# A Two-Helix Minibinder and the Lipoyl Lysine of Protein H

The most distinctive residue of this site is a lysine on a loop: in the glycine cleavage system H protein, it carries the lipoyl group. The target here is the H protein from Alphaproteobacteria, and the binder is a 63-residue minibinder. Structures and outcomes alike are computed, so treat them as reasonable guesses, not measurements.

Target sequence: MSIVRFNDNHQWVRLDGSEAVVGITDYAQTQLGEIVHVDLPQVGKRVEQAREVAAIESVKVANELLAPLSGEVTGVNTALNDDPAKINGDPMGKGWLFKLRLADAKEFDALLDEEAYKRFVNALGTTNL

Starting binder sequence: SEALRRRIERLVAEEMRQFGEHLRGYKRRRGGEPSDEEKAAYAERALARLEYHIEEARREAAQ

Structure prediction before any mutation:
Amino acid sequence: MSIVRFNDNHQWVRLDGSEAVVGITDYAQTQLGEIVHVDLPQVGKRVEQAREVAAIESVKVANELLAPLSGEVTGVNTALNDDPAKINGDPMGKGWLFKLRLADAKEFDALLDEEAYKRFVNALGTTNL
Amino acid sequence: SEALRRRIERLVAEEMRQFGEHLRGYKRRRGGEPSDEEKAAYAERALARLEYHIEEARREAAQ
């Protein structure tokens, strides 16, 4: 059984046991535009939540991606090396970025569920501060 | 125009800054420097981004 949660940096996390699969949301890939390059972490690397873990480049921008959760990298999507536009076409499926073995399950429990994430995204378009 | 020239100068400066950040990020993630081939590939992508933004700026200035 797997559960999907989100953060406010527009990343999704699908958790199945202690393995988390990470990618960017449809909102994020739309905002970035056509993805032309990714720089994925090395398998075996330990990462801490909110520390830089990868890079993503589009036709418009180059951004760092922060680790959504603490853990150890157990896999990366090497298909993106030759075809990074899979992120645009299927961000929640074939466009997955990397996998983590989680160090702290409480970090996952603190992420947004789908309804909270949808509200967060909707608020971005209506905030006038 | 002077406004367009200044905007293009800022776009160039920003891309140069991002190239520096790319090299530092690569070193953090990979533990070493990118190869000359990898740097050239990044530079080609950066140039394409710069061309995209310059063309956008020119279109807006023509309106």

The lysine is Lys60. Around it the target shows acidic residues (Asp39, Glu52, Glu57, Glu64), two more basic ones (Lys45, Arg51) and small or greasy ones (Val53, Ala54, Val59, Val61, Ala62). The binder answers with two helices. Helix 1 brings Glu21, Arg28, Arg29 and Arg30; helix 2 brings Tyr42, Arg45, Arg49, Tyr52 and His53. Each round tests a replacement in the parent sequence, the best design so far.

## Round 1: Arg29→Asp

Arg29→Asp appears to impair binding to the target severely, by prediction. In the parent sequence, Arg29 on helix 1 forms salt bridges with target Asp39 and Glu52 and lies against Val53 and Ala54. With Asp29 the model finds no reliable placement for the binder. The likely reason is charge: an acid here faces acids. The parent sequence stays.

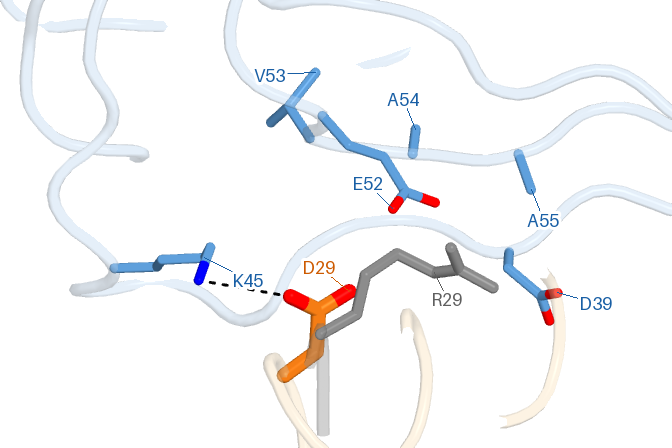
Arg29→Asp in close-up, with the old side chain in gray, the new one in orange and target residues including Asp39, Glu52 and Val53 in blue. The close-ups each come from a single predicted structure, whose polar contacts are dashed; the text follows the consensus of the predictions, so the two can differ.

## Round 2: Arg29→Lys/Arg49→Glu

Judged against the parent sequence, the Arg29→Lys/Arg49→Glu variant's predicted hold on the target is far looser. Arg49, on helix 2, pairs with target Glu57 and covers Val59, Lys60 and Val61. No dependable pose emerges for the double variant. Glu49 would probably repel Glu57, while Lys29 at least keeps its positive charge, but the round can't divide the blame. The parent sequence is unchanged.

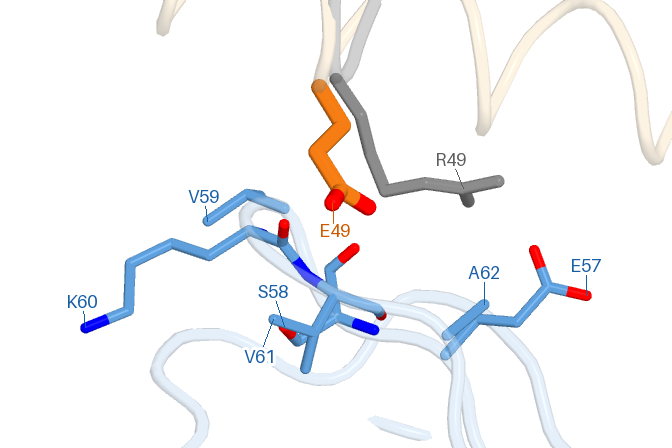
Arg49→Glu in close-up, laid onto the earlier design's pose, with target Glu57, Val59, Lys60 and Val61.

## Round 3: Gly25→Asn/Arg49→Met

Owing to Gly25→Asn/Arg49→Met, the complex is predicted to weaken greatly. Gly25, on helix 1, only grazes target Glu52, whereas Arg49 holds Glu57. The model again can't place the binder with confidence. Met49 is greasy enough for Val59 and Val61 but has no charge for Glu57, a plausible cause, though Asn25 may share in it. The parent sequence remains.

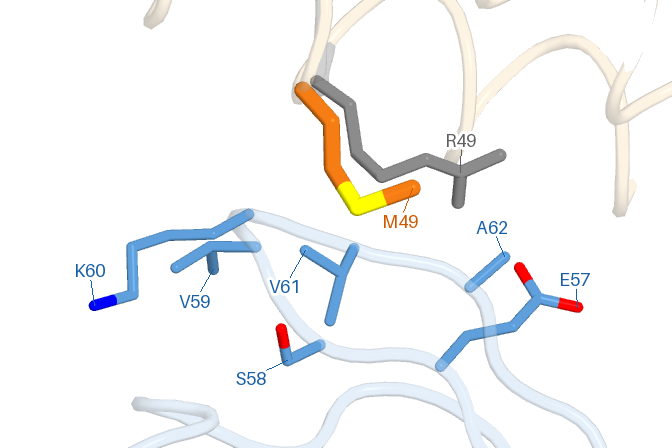
Arg49→Met in close-up, laid onto the earlier design's pose, with target Glu57, Val59, Lys60 and Val61.

## Round 4: Arg30→His

After Arg30→His, the predicted affinity for the target is higher. Arg30, near the end of helix 1, makes a salt bridge with target Asp39 and rests on Gln42. His30 gives up Gln42 but hydrogen-bonds to Asp39 and lies against it. A smaller, polar ring may simply suit this spot better than a long charged chain. His30 is carried forward in the new parent sequence.

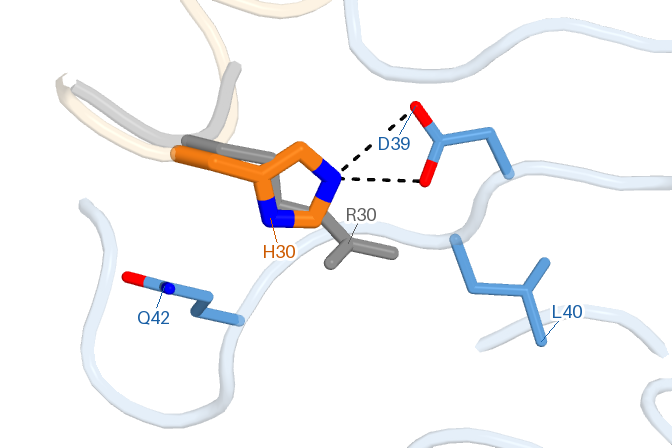
Arg30→His in close-up, with target Asp39, Leu40 and Gln42.

## Round 5: Arg45→Tyr

The binder is changed by Arg45→Tyr, on helix 2. What follows for binding is impairment, predicted to be large. Arg45 sits against target His37 and forms a salt bridge with Glu57. In the variant's model the binder sits differently, and Tyr45 instead meets His10 and Leu124 and hydrogen-bonds to His10 and the backbone of Asp8. Tyrosine has no positive charge for Glu57, which may be why the original arrangement is lost. The parent sequence keeps Arg45.

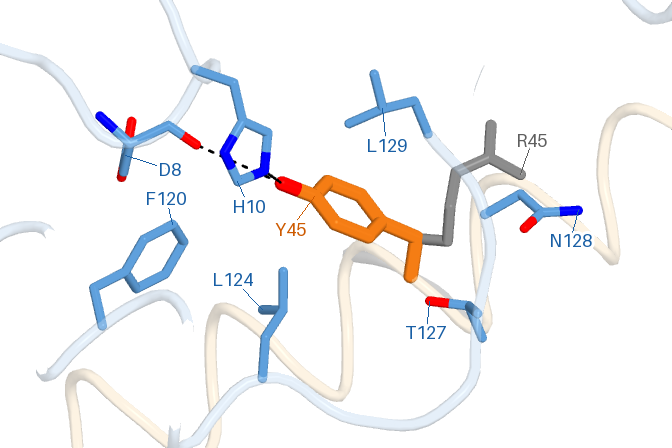
Arg45→Tyr in close-up, with the old binder laid onto the new pose and target Asp8, His10 and Leu124 among the residues drawn.

## Round 6: Arg7→Leu/Gln18→Glu

Arg7→Leu/Gln18→Glu appears to impair binding to the target, according to the model. Both positions are on helix 1. Residue 7 has no steady target contact before or after. Gln18 just brushes target Ala62, while Glu18 lies against Leu66, a poor match for a charged group. Yet the binder's Glu21 also escapes its like-charged neighbor Glu64, which ought to help, so the contacts don't settle the matter. Neither replacement is kept.

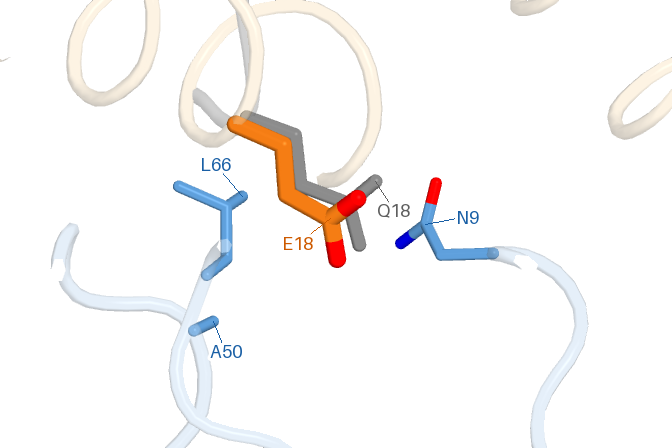
Gln18→Glu in close-up, with the old binder laid onto the new pose and target Asn9, Ala50 and Leu66.

## Round 7: Gln18→Met

Judged against the parent sequence, the Gln18→Met variant's predicted hold on the target is looser. Met18 touches Ala62 as lightly as Gln18 does. The visible change is elsewhere: binder Arg28 loses its salt bridge with target Glu64. That loss could account for the result, but why a replacement at position 18 should cause it is unclear. Gln18 stays in the parent sequence.

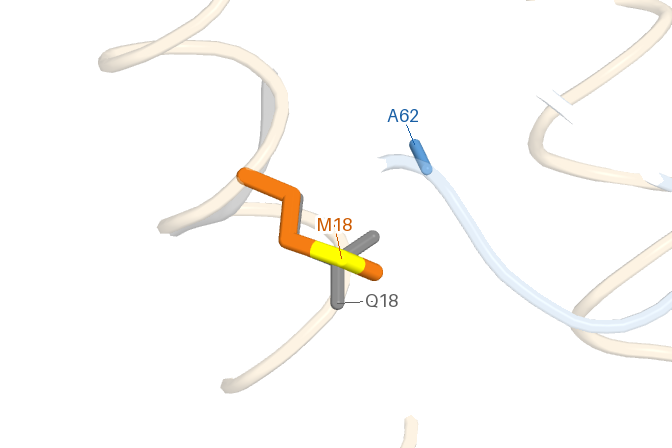
Gln18→Met in close-up, with target Ala62.

## Round 8: Arg29→Trp

Owing to Arg29→Trp, the complex is expected to weaken badly. Arg29 still bridges target Asp39 and Glu52 in the parent sequence, beside Val53 and Ala54. Trp29 leaves the model without a trustworthy pose. Tryptophan is large and could offer greasy contact, but it brings no positive charge to two acids, the probable problem. Arg29 remains.

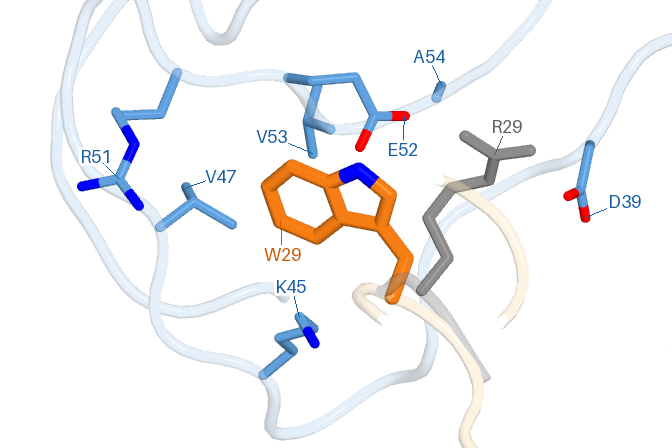
Arg29→Trp in close-up, laid onto the earlier design's pose, with target Asp39, Glu52, Val53 and Ala54 among the residues drawn.

## Round 9: Gly25→Leu/Arg45→Tyr

After Gly25→Leu/Arg45→Tyr, the predicted affinity for the target is much lower. Gly25 skims target Glu52 and Glu64; Arg45 contacts His37 and Glu57. This time no pose is convincing. Tyr45 does as badly alone in round 5, so it may well be enough to explain the drop, and the effect of Leu25 can't be read. The parent sequence is untouched.

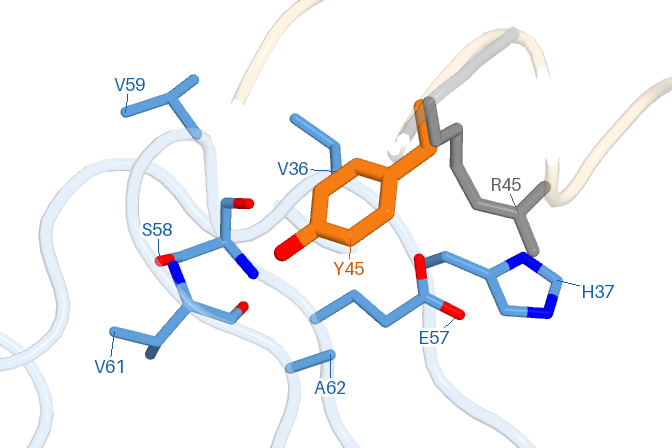
Arg45→Tyr in close-up, laid onto the earlier design's pose, with target His37, Glu57 and Val59 among the residues drawn.

## Round 10: Ala13→Val/His53→Asn

The binder is changed by Ala13→Val/His53→Asn. What follows for binding is a predicted enhancement. Residue 13, on helix 1, has no steady target contact in either version. On helix 2, both His53 and Asn53 hydrogen-bond to the backbone of target Lys60 and rest against that residue. Because these contacts match, they don't explain the gain, nor show which replacement supplies it. Both enter the new parent sequence.

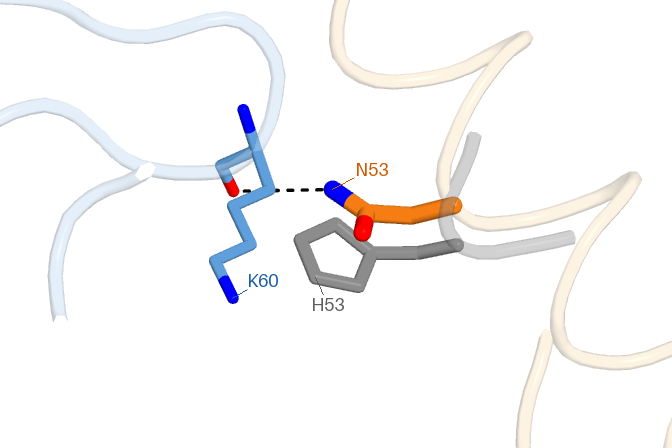
His53→Asn in close-up, with target Lys60.

## Round 11: Glu38→Asp

Glu38→Asp appears to have no real effect on binding to the target, as modelled. Position 38, on helix 2, makes no steady target contact with either side chain. The replacement also keeps the negative charge and shortens the chain only a little, so a flat result is unsurprising. The parent sequence keeps Glu38.

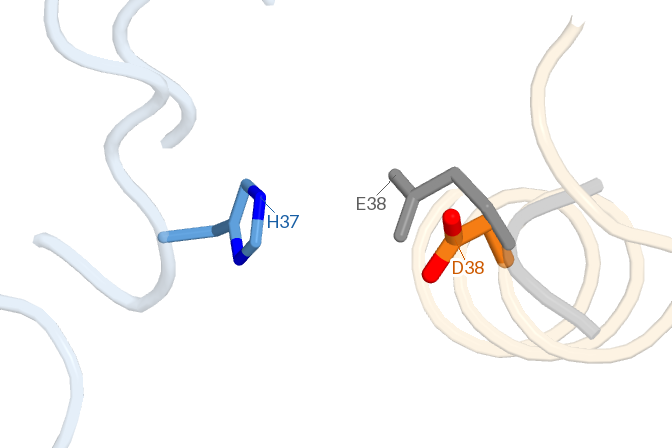
Glu38→Asp in close-up, with target His37.

## Round 12: Arg49→Leu

Judged against the parent sequence, the Arg49→Leu variant's hold on the target is far looser, by prediction. Here position 49 changes alone. Arg49 pairs with target Glu57 and lies along Val59, Lys60 and Val61; with Leu49, the model no longer commits to a pose. Leucine suits the valines but can't answer Glu57, which suggests that grease without charge isn't enough. Arg49 stays.

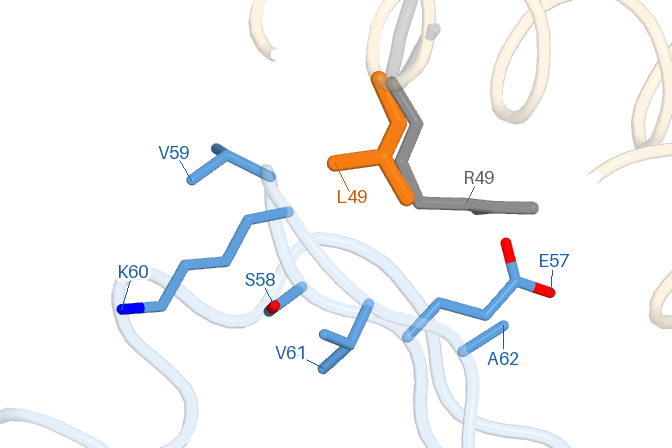
Arg49→Leu in close-up, laid onto the earlier design's pose, with target Glu57, Val59, Lys60 and Val61.

## Round 13: Glu21→Asp

Owing to Glu21→Asp, the complex is predicted to strengthen. Glu21, on helix 1, sits close to target Glu64, acid against acid. Asp21 is shorter and only just reaches it, which probably eases the repulsion. The neighboring arginines regroup: Arg24 gains a salt bridge with Glu52, and Arg29 trades its Glu52 bridge for one with Glu64, while Arg28 gives up Glu64. Asp21 joins the new parent sequence.

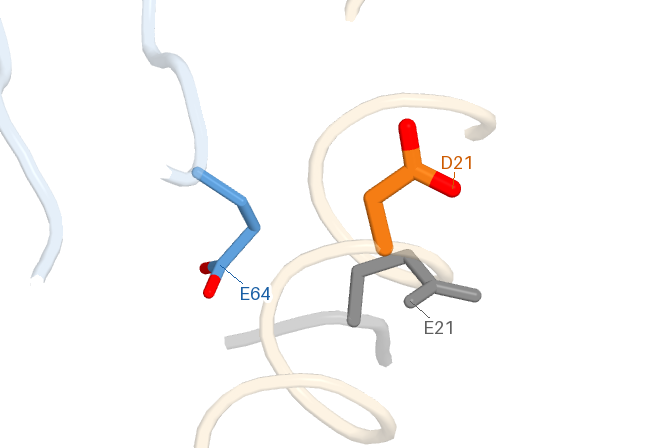
Glu21→Asp in close-up, with target Glu64.

## Round 14: Gly25→Lys

After Gly25→Lys, the predicted affinity for the target is lower. Lys25 does form a salt bridge with target Glu64, and Arg29 regains one with Glu52. Against that, Arg24 loses its bridge to Glu52, and Gln18 loses both its hydrogen bond to the backbone of Ala62 and its contact with that residue. The new charge pair seems not to repay what is lost around it. Gly25 remains.

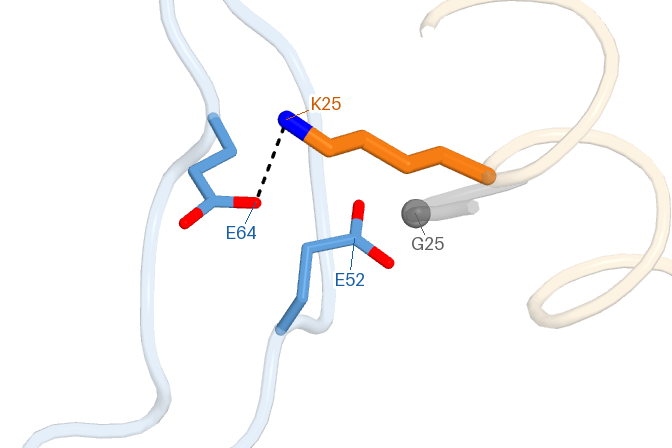
Gly25→Lys in close-up, with target Glu52 and Glu64.

## Round 15: Arg28→Glu/Arg29→Lys

The binder is changed by Arg28→Glu/Arg29→Lys. What follows for binding is a large predicted impairment. Arg28 hydrogen-bonds through its own backbone to target Lys45 and lies near like-charged Arg51; Arg29 bridges Asp39 and Glu64. In the variant the binder shifts, and neither residue keeps a steady contact. Glu28 removes a positive charge from an acidic neighborhood, a possible cause, but the two replacements can't be separated. The parent sequence holds.

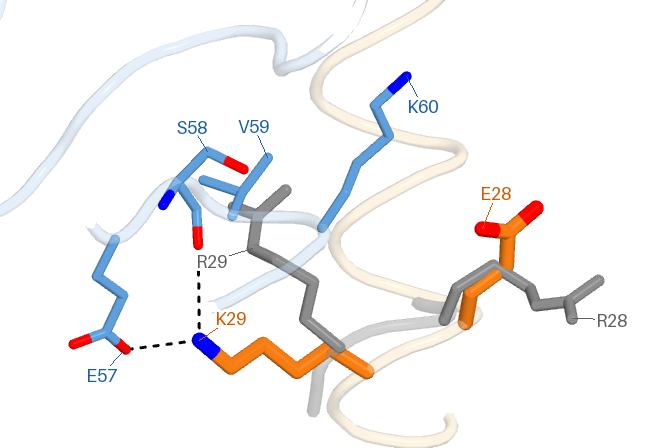
Arg28→Glu/Arg29→Lys in close-up, with the old binder laid onto the new pose and target Glu57, Ser58, Val59 and Lys60.

## Round 16: Arg28→Tyr

Arg28→Tyr appears to impair binding to the target heavily, in the model's estimate. Tyr28 yields no pose worth trusting. The old contacts explain little: Arg28 reaches Lys45 through its backbone, and its side chain lies near Arg51, another positive charge. Losing that neighbor should not hurt by itself, so the reason remains open. Arg28 stays in the parent sequence.

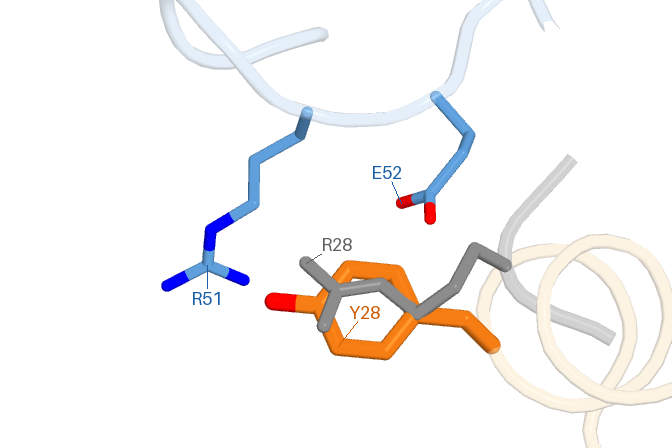
Arg28→Tyr in close-up, laid onto the earlier design's pose, with target Arg51 and Glu52.

## Round 17: Asn53→Arg

Judged against the parent sequence, the Asn53→Arg variant's predicted hold on the target is far looser. Asn53 hydrogen-bonds to the backbone of target Lys60 and rests against it; Arg53 hardly meets it. Two positive charges probably repel each other here. Elsewhere, Gln18 loses its hydrogen bond to the backbone of Ala62, and Arg49 loses contact with Val59. Asn53 is retained.

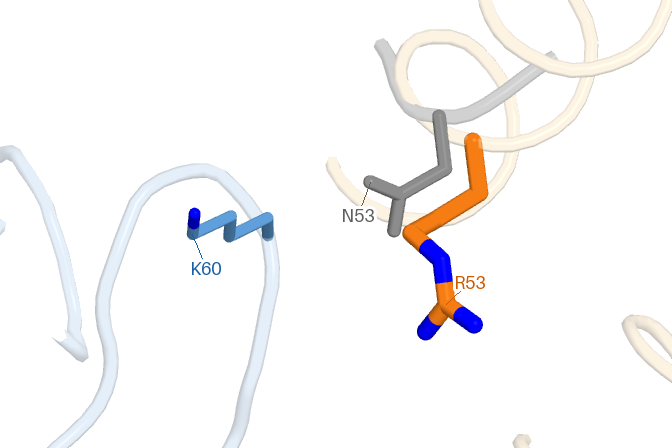
Asn53→Arg in close-up, with target Lys60.

## Round 18: Gln18→Trp

Owing to Gln18→Trp, the complex stays about as strong as before, by prediction. Gln18 hydrogen-bonds to the backbone of target Ala62 and touches its side chain. Trp18 drops the hydrogen bond but covers both Val61 and Ala62. Greasy contact may roughly pay for the lost polar one. With no gain, the parent sequence keeps Gln18.

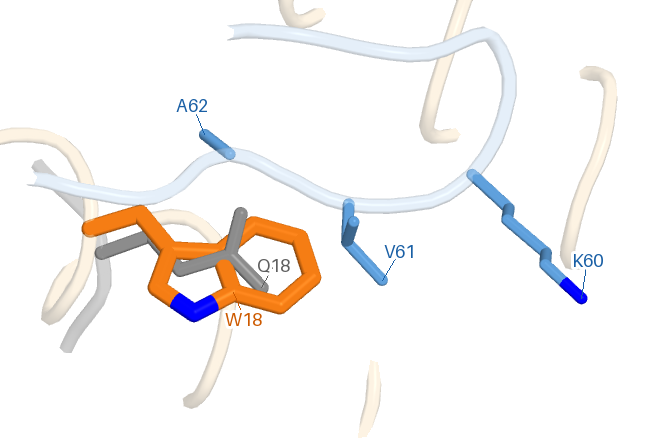
Gln18→Trp in close-up, with target Lys60, Val61 and Ala62.

## Round 19: Arg45→Met

After Arg45→Met, the predicted affinity for the target is much lower. Arg45 now hydrogen-bonds to target His37 as well as bridging Glu57, and Met45 can do neither. The model offers no firm pose. As with tyrosine at this position, the missing positive charge is the likeliest reason. Arg45 stays.

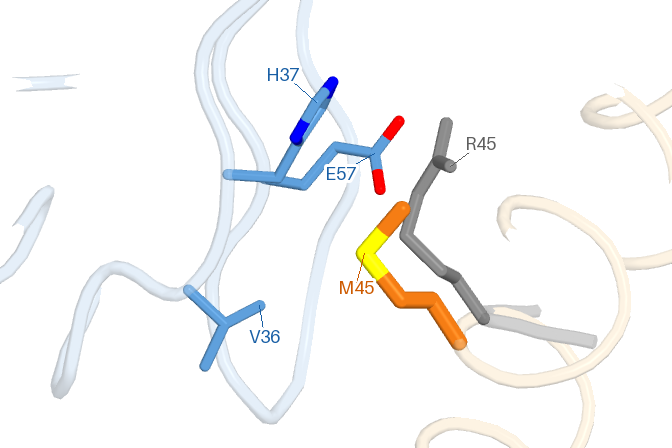
Arg45→Met in close-up, with target Val36, His37 and Glu57.

## The best design

The overall best is the parent sequence left by round 13. It carries Ala13→Val, Glu21→Asp, Arg30→His and His53→Asn, and is predicted to bind far better than the starting design.

Final binder sequence: SEALRRRIERLVVEEMRQFGDHLRGYKRRHGGEPSDEEKAAYAERALARLEYNIEEARREAAQ

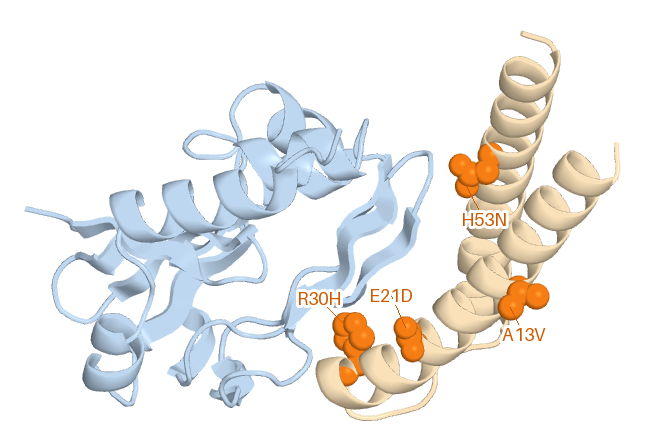
The whole final complex, with the target in pale blue, the binder in pale orange and the side chains that differ from the start as orange spheres.

## What this target wants from a binder

The predictions favor arginine opposite the target's acids. Arg45 and Arg49 share Glu57, and every uncharged or acidic side chain tried at either position costs dearly, though some were tested only in pairs. Arg29 serves Asp39 and Glu64; Asp and Trp each fail there alone, while Lys fails only in company, so its own effect is unknown. Arg28 also looks worth keeping, for reasons its contacts don't reveal.

Near Lys60, position 53 favors a small polar side chain that hydrogen-bonds to the loop's backbone. Asn does this and Arg does not. His makes the same contacts as Asn, so any preference between them is unproven.

Position 30 favors His over Arg beside Asp39. Position 21, close to Glu64, favors the shorter acid. Position 18 accepts Gln or Trp next to Ala62; Met does worse, and Glu does too, though only alongside another replacement. Gly25 is best left alone: Lys there lowers the predicted affinity despite its new salt bridge, and Asn and Leu were tried only with damaging partners.

Above all, avoid placing acids against Glu57 or Asp39, positive charge against Lys60, or purely greasy side chains where an arginine holds an acid.